Designing a minibinder for maize 65-kDa microtubule-associated protein 2

Our target is 65-kDa microtubule-associated protein 2 from Zea mays.

Target sequence: MAMLLFNRFILEKLGGTLMEQLAKIEPMLEDLRRRRDERVNEFKAIQSNIVRLQAENSGAIDQGDPAAPVVDENDLSLKRLGELKEHLNDLQTEKNGRLQKIDIQTNSIHEMCNIMSIDLKMALKDAHPSYAELGGSKPMSISNNSLDRLSEKVHALNHEKKQRLRKVA

Starting binder: PSPEQRLESAFSEIIEIFKPEDDDDDDDDEDNEFLSDLRSVMRKQRELRAKGYSADEAARIVAAEFRRNA

Predicted starting complex, target first:
Amino acid sequence: MAMLLFNRFILEKLGGTLMEQLAKIEPMLEDLRRRRDERVNEFKAIQSNIVRLQAENSGAIDQGDPAAPVVDENDLSLKRLGELKEHLNDLQTEKNGRLQKIDIQTNSIHEMCNIMSIDLKMALKDAHPSYAELGGSKPMSISNNSLDRLSEKVHALNHEKKQRLRKVA
Amino acid sequence: PSPEQRLESAFSEIIEIFKPEDDDDDDDDEDNEFLSDLRSVMRKQRELRAKGYSADEAARIVAAEFRRNA
Repeated sequence: MAMLLFNRFILEKLGGTLMEQLAKIEPMLEDLRRRRDERVNEFKAIQSNIVRLQAENSGAIDQGDPAAPVVDENDLSLKRLGELKEHLNDLQTEKNGRLQKIDIQTNSIHEMCNIMSIDLKMALKDAHPSYAELGGSKPMSISNNSLDRLSEKVHALNHEKKQRLRKVA
Repeated sequence: PSPEQRLESAFSEIIEIFKPEDDDDDDDDEDNEFLSDLRSVMRKQRELRAKGYSADEAARIVAAEFRRNA
């Protein structure tokens, strides 16, 4: 508990009576309880986000609710918290990269569908239904399977574009 | 609960909250010194109670000793 700063002066400034000592010690105990609870809640929040991002990146969102994270109250160290924060940051960076790839590939599909007069919603739905819903109730899938299907759709549209250009020529 | 029981319970809970982490070199030596002092206060107050001092007398005597040694 290195972050729990104590004023050692509280023992030196204890009053002479029990009630005077209680008046100084009980507020300190209440502050310690609050700070410990805050640290536990911080661990819970970070671990919950890690589980959620792992499910999003793997495509396991539809497997039901994830298990509630369990916090080991015997290991609330700053080192452990820093390790969890770094893991969370790595997962968020991966998600952002996946979203950027989806944006690039859906823009390419949009452009090719416009050129060839192909239905954009149907082309996006072939990769995954979440890509065809503007302002939909569900977030876009960022799983490897969905990304692979987007890439396959881009390649299929490029192939069709090439075939149409040869037919004109 | 009596004021004496409340005080001992509070000291015990503070000691439990500060339980040292295993193999962590980031522990503050001042925290360990604080816990040692807190245990000493509890022990000395109990000793005075066993000798027949009232709870208030024991608390006053131990507090005065810590002020002298500050």

Every structure and effect we discuss is computed rather than measured, with outcomes resting on a prediction model's score for the interface.

We begin with A10P, A59K and A70P in the binder, a large predicted loss. The model cannot place this variant reliably, so we have only the old contacts to go on. Binder Ala10 sat at the edge of target Ile25 and Leu29, Ala59 met target Leu18 and Gln21, and Ala70 brushed target Glu12. Proline inside the first helix plausibly disrupts it, though the other edits may contribute. We keep the starting design.

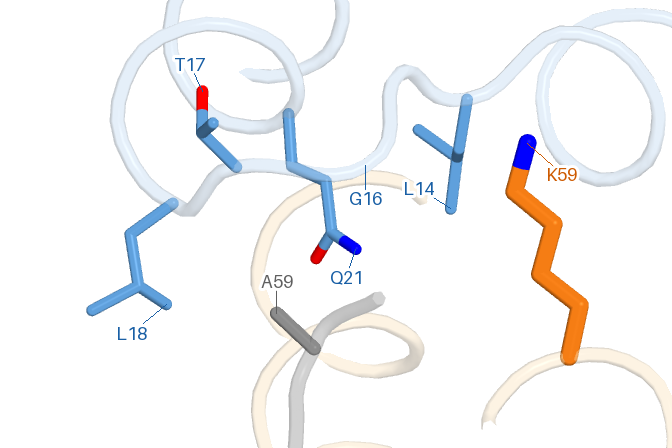
A59K laid onto the earlier pose near target Leu18 and Gln21, with the old side chain gray, the new one orange and target residues blue. The close-ups each come from a single predicted structure, whose polar contacts are dashed; only those that persist from model to model count as bonds in the text.

Next come F34Y and R67M, and the pair is inferior by the score. In the binder's second helix, Phe34 rested against target Phe6 and Leu11, whereas tyrosine only grazes target Asn7. Its hydroxyl may suit that greasy patch poorly. Binder Met67 reaches target Leu11, but the pose shifts and the salt bridge from binder Glu33 to target Arg8 disappears.

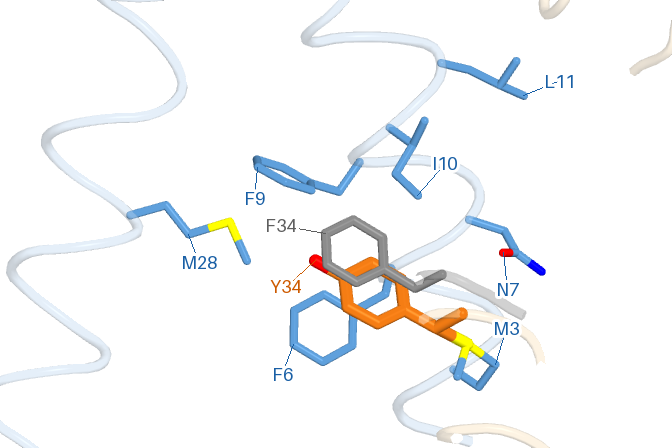
F34Y beside target Phe6, Asn7 and Leu11.

With E21Y and F34T, the binder is about as likely to bind, by the model. Binder position 21 trades target Ser77 for Leu76, and the smaller Thr34 keeps touching target Phe6 while exchanging Leu11 for Asn7. So a ring at 34 seems dispensable, at least alongside Tyr21. Neither edit is retained.

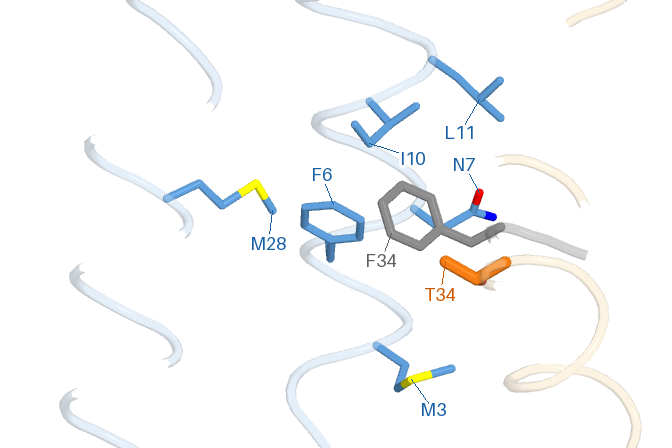
F34T among target Phe6, Asn7 and Leu11.

E4M with E21R also leaves the score essentially level. Binder Met4 makes fuller contact with target Leu18 than glutamate did. Binder Arg21 leaves target Ser77 to form a salt bridge with Asp72 and a hydrogen bond to the Asn74 backbone. Hydrogen bonds to target Gln21 and Gly16 vanish elsewhere, perhaps offsetting these additions.

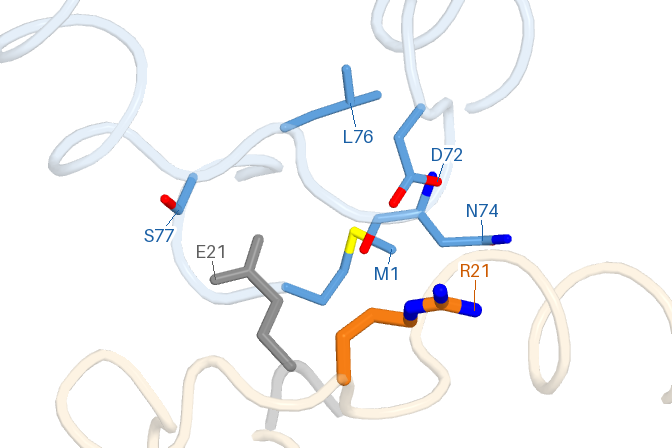
E21R near target Asp72, Asn74 and Ser77.

Now take L7F, E33F and A55K, which together are expected to hurt. Binder Phe7 keeps leucine's contacts with target Gln21, Leu22 and Ile25 and adds Leu18. But binder Phe33 cannot replace the salt bridge to target Arg8, and Lys55 gives up alanine's contact with target Leu18. The pose shifts, and those losses may outweigh what the new ring at 7 offers.

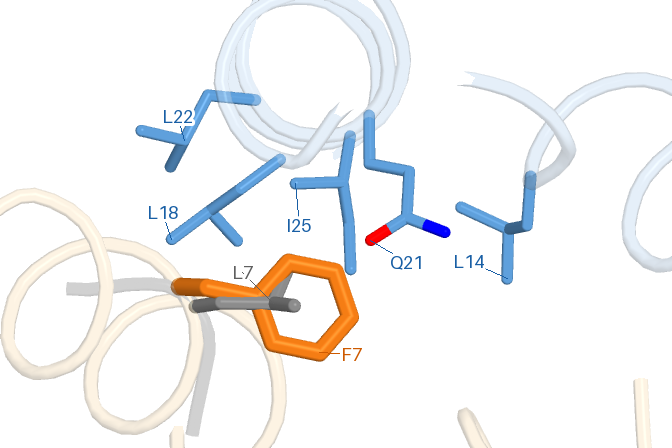
L7F with target Leu18, Gln21, Leu22 and Ile25.

The trial of E30A and A59H brings no real predicted change. Binder position 30 goes from no lasting contact to a glancing one with target Arg8. In the third helix, His59 lies against target Thr17, Leu18 and Gln21, without alanine's backbone hydrogen bond. This spot can evidently take a larger residue, but the starting sequence remains the best design so far.

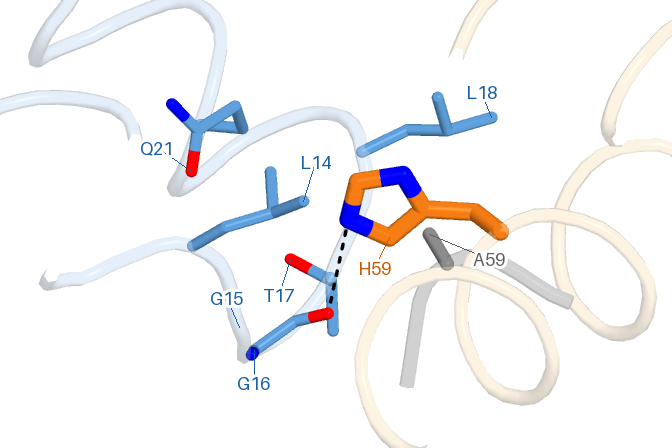
A59H beside target Thr17, Leu18 and Gln21.

R6Y, L7E and A55L make the binder much less likely to bind, by the model, which finds no dependable arrangement for the complex. Binder Arg6 had paired with target Glu26, Leu7 had covered target Leu22 and Ile25, and Ala55 had touched target Leu18. Removing a salt bridge while putting a charge against hydrophobic side chains is a plausible cause, though we cannot separate the edits.

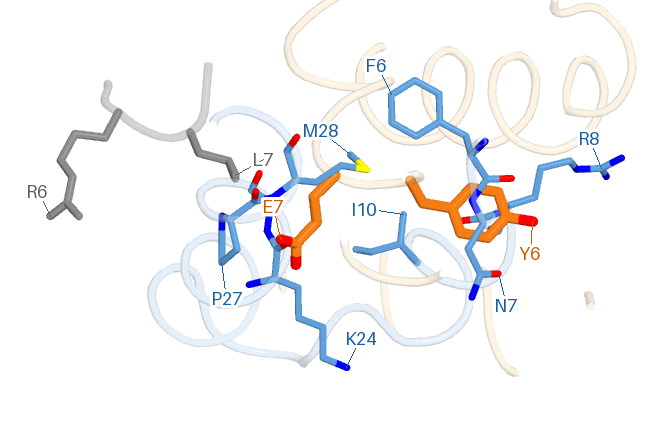
L7E and R6Y laid onto the earlier pose, with target residues including Phe6, Ile10, Lys24 and Ile25.

Combining A10Y, F34L and A59L gives a predicted loss. Binder Tyr10 reaches much further than alanine, spanning target Leu22 to Leu29 and hydrogen bonding to Glu26. The pose moves, however: binder Leu34 leaves target Phe6 and Leu11 for Ile10, Leu14 and Met28, while Leu59 leaves target Leu18 for Ala2 and Leu5. The new contacts apparently fail to make up for the original fit.

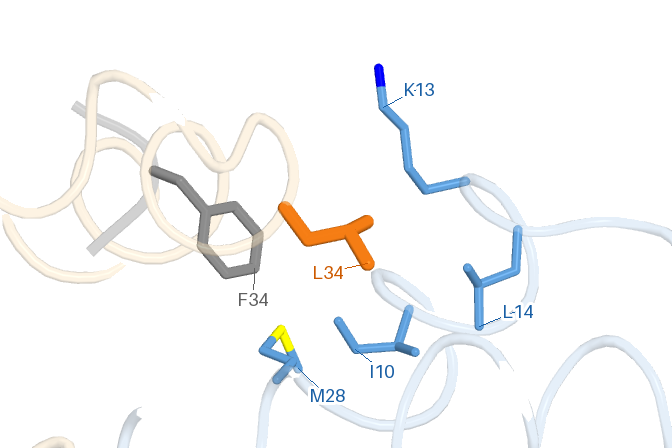
F34L near target Ile10, Leu14 and Met28, with the old binder laid onto the new pose.

We turn to L38F, A59W and R60V, a set that is inferior by the score. The binder docks differently. Its position 38 moves from the fringe of target Leu11 to Met28, and Trp59 lands on target Ala2, Met3 and Phe6. Binder Val60 only skims target Ala2, where arginine had lain along the Gly16 and Thr17 loop with a backbone hydrogen bond. The added bulk may not fit the original arrangement.

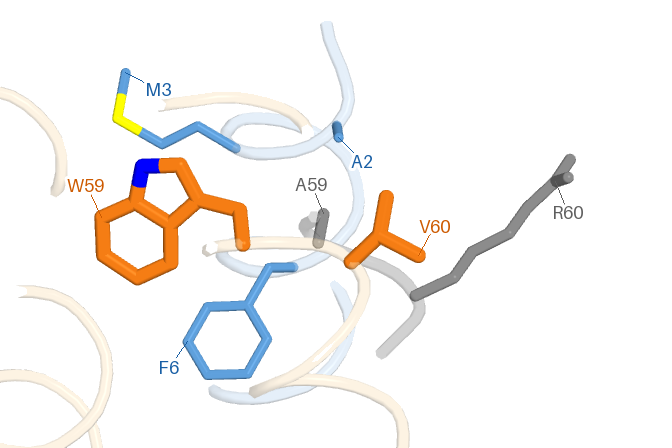
A59W and R60V near target Ala2, Met3 and Phe6, with the old binder laid onto the new pose.

A10F and E13A are expected to hurt badly, and the variant has no trustworthy placement. Binder Glu13 had touched target Leu29 and formed a salt bridge with Arg33, a bridge alanine cannot make. Phenylalanine at binder position 10 may also crowd target Ile25 and Leu29, which alanine only brushed. Either edit could be responsible.

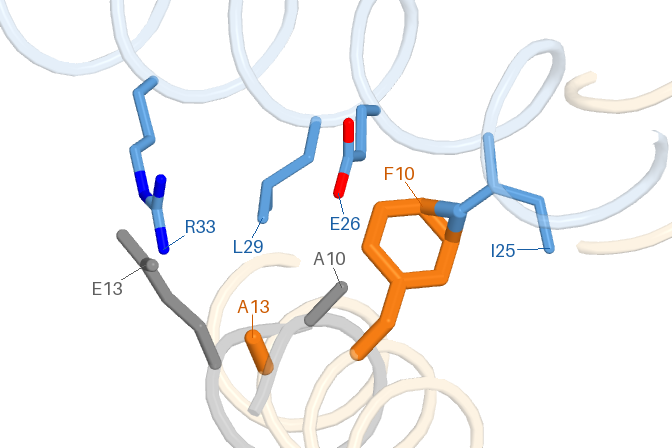
A10F and E13A with target Ile25, Glu26, Leu29 and Arg33.

For L7H with E21Y, the prediction is roughly neutral. Binder His7 gives up target Leu22 and Ile25, but touches Leu18 and hydrogen bonds to Gln21. Binder Tyr21 leaves target Ser77 for Met1 and Leu76. Position 7 can thus accept some polarity here, perhaps because histidine finds a partner.

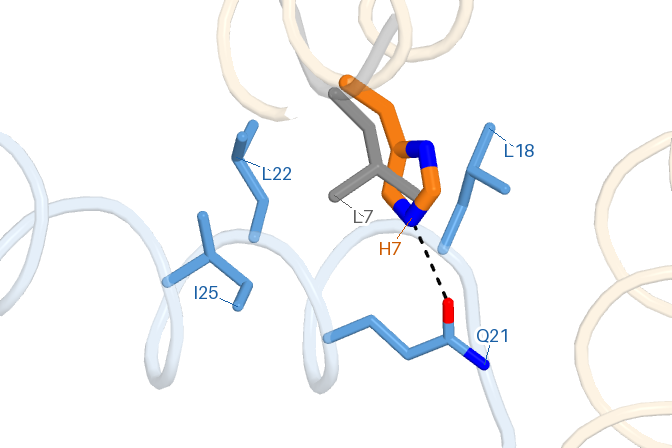
L7H among target Leu18, Gln21, Leu22 and Ile25.

L7M and F11K come out about even by the score. Binder Met7 preserves leucine's contacts and adds target Leu18. In a shifted pose, binder Lys11 lies by target Met3 and Phe6 and hydrogen bonds to Asn7, whereas phenylalanine touched target Ile25. Several polar links break elsewhere, and we still hold the starting design.

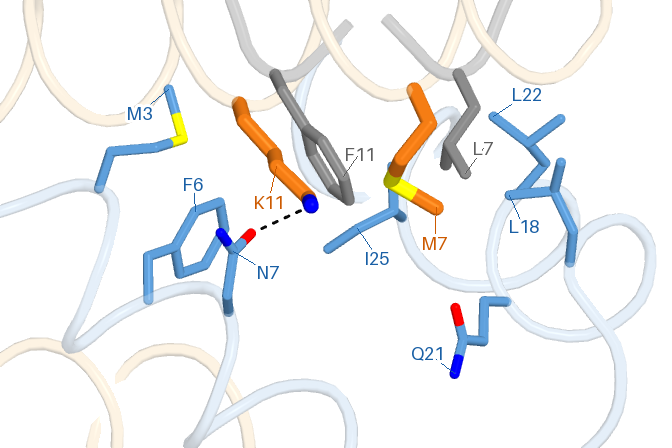
L7M near target Leu22 and Ile25, and F11K near target Met3, Phe6 and Asn7.

Then we have D22M and D37N, which make the binder more likely to bind, by the model. Their own contacts explain little: binder Met22, in a loop, just grazes target Ser77, and Asn37 loses aspartate's faint touch on target Leu11. Nearby, binder Pro20 gains a backbone hydrogen bond with target Leu76, and Ile17 reaches target Arg33. Removing negative charge from this acidic binder may help it settle. Both edits enter the best design so far.

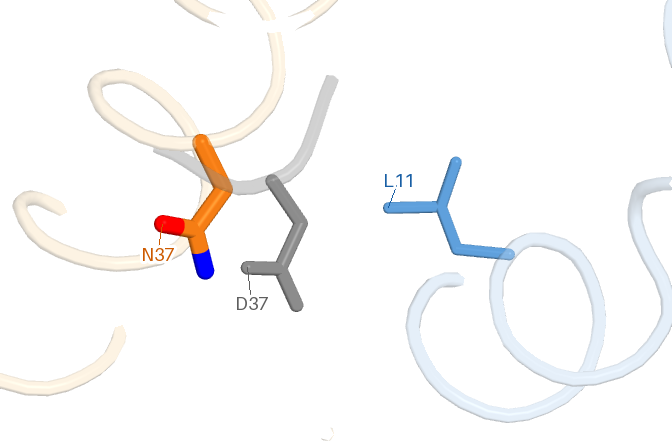
D37N near target Leu11.

On that new background, P3A and I17L yield neither a predicted gain nor a loss. Binder Ala3 still meets target Leu18 and Met19, and Leu17 still meets target Leu32, Arg33 and Arg36. Although the pose shifts, these nonpolar replacements seem to do much the same job. We leave them behind.

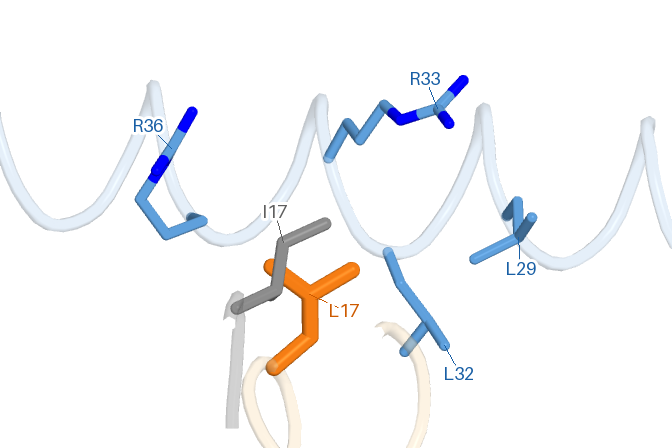
I17L beside target Leu32, Arg33 and Arg36.

P20A and N37L are a predicted gain. Binder Ala20 keeps proline's backbone hydrogen bond with target Leu76 and adds one with Ser77, possibly because alanine has the amide hydrogen that proline lacks. Binder Leu37 nestles against target Asn7 and Leu11, where asparagine had no stable contact, putting a greasy side chain by a greasy patch. Either or both may help, and both are carried forward.

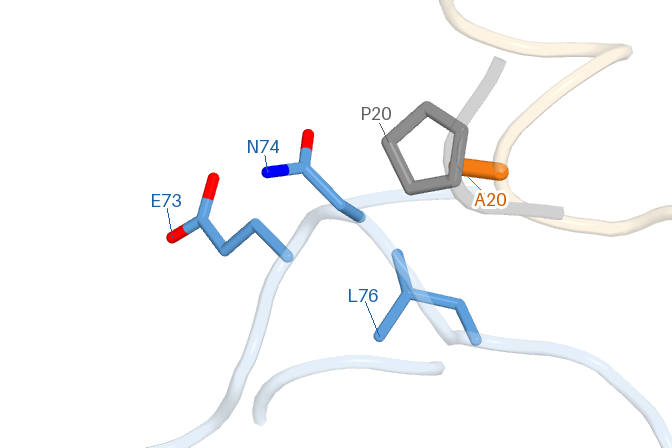
P20A beside target Glu73, Asn74 and Leu76.

With E4N, E33R and F34W, the design is far inferior by the score. Binder position 4 stays at the margin of target Leu18, and Arg33 loses glutamate's light touch on target Asn7. Binder Trp34 retains target Asn7 but swaps Phe6 and Ile10 for Leu11, which binder Leu37 no longer reaches. The larger ring may displace its neighbor, and the new positive charge may be unwelcome near target Arg8. We discard the set.

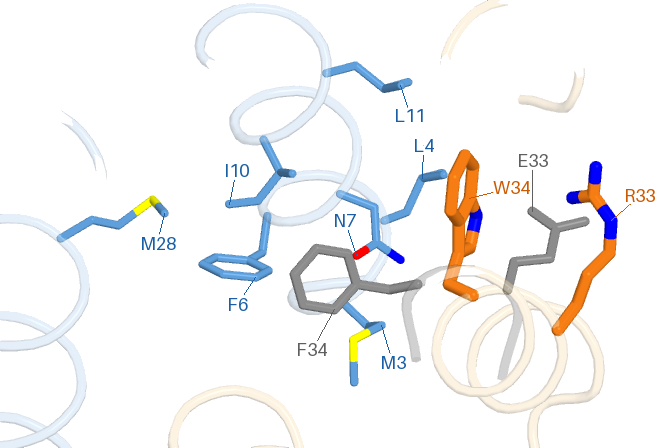
F34W and E33R with target residues including Phe6, Asn7, Ile10 and Leu11.

F18V, E21F and D31A are expected to help. Binder Val18 keeps target Met3 but releases Phe6 and Leu32. Binder Phe21 gives up a salt bridge with target Arg35 and instead lies against Met1, Arg35, Arg36 and Arg39, a sensible setting because aromatic rings pair well with arginine. Binder position 31 has no lasting contact before or after, though it sheds another negative charge. We cannot assign individual credit, and we keep all three.

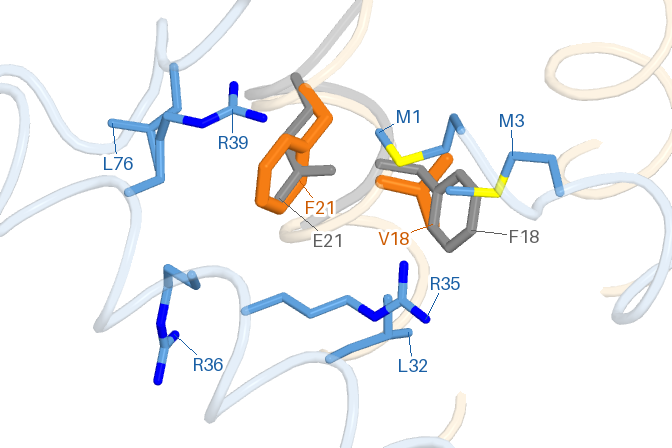
E21F and F18V with target Met1, Met3, Leu32, Arg35, Arg36 and Arg39.

That gives us the overall best design, with F18V, P20A, E21F, D22M, D31A and D37L relative to the start. Its modelled interface is confident, and it is far superior to the starting design by the score.

Final binder: PSPEQRLESAFSEIIEIVKAFMDDDDDDDEANEFLSLLRSVMRKQRELRAKGYSADEAARIVAAEFRRNA

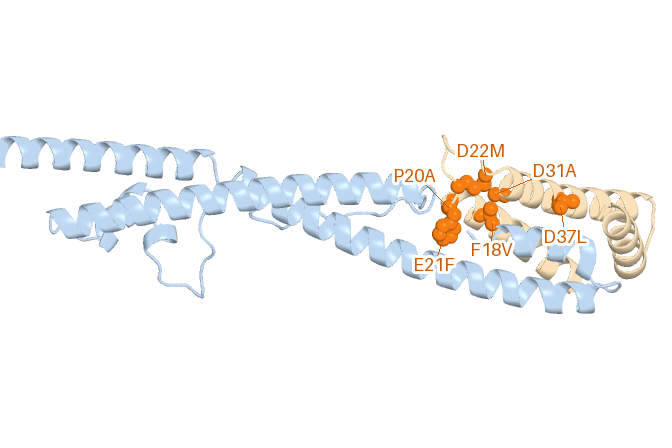
The final complex, with the target pale blue, the binder pale orange and side chains that differ from the start as orange spheres.

So what does this target want? The predictions favor a first binder helix that lays nonpolar side chains along target Leu18 through Leu32, using Pro3, Leu7, Phe11, Ile14 and Ile17. Complementary charges flank them, with binder Arg6 facing target Glu26 and Glu13 facing target Arg33 and Arg36. At the end of that helix, the favored design has valine at 18, alanine at 20 bonding through its backbone to target Leu76, and an aromatic ring at 21 among the target's arginines. Binder Asp23 and Asp25 reach target Lys79, so some of the loop's acids have partners worth preserving.

On the second binder helix, the predictions favor Phe34, Leu37 and Leu38 over the patch formed by target Phe6, Ile10 and Leu11. On the third, a small Ala59 and the backbone of Arg60 fit around target Gly16 through Gln21.

The warnings all come from combined edits, so they are tentative. The predictions favor keeping alanine at binder position 10 over proline or an aromatic ring, keeping a negative charge out of 7, and preserving the salt bridges at 6 and 13. They also lean against tyrosine, leucine or tryptophan at 34, and against lysine, leucine or tryptophan at 59, although histidine there is tolerated.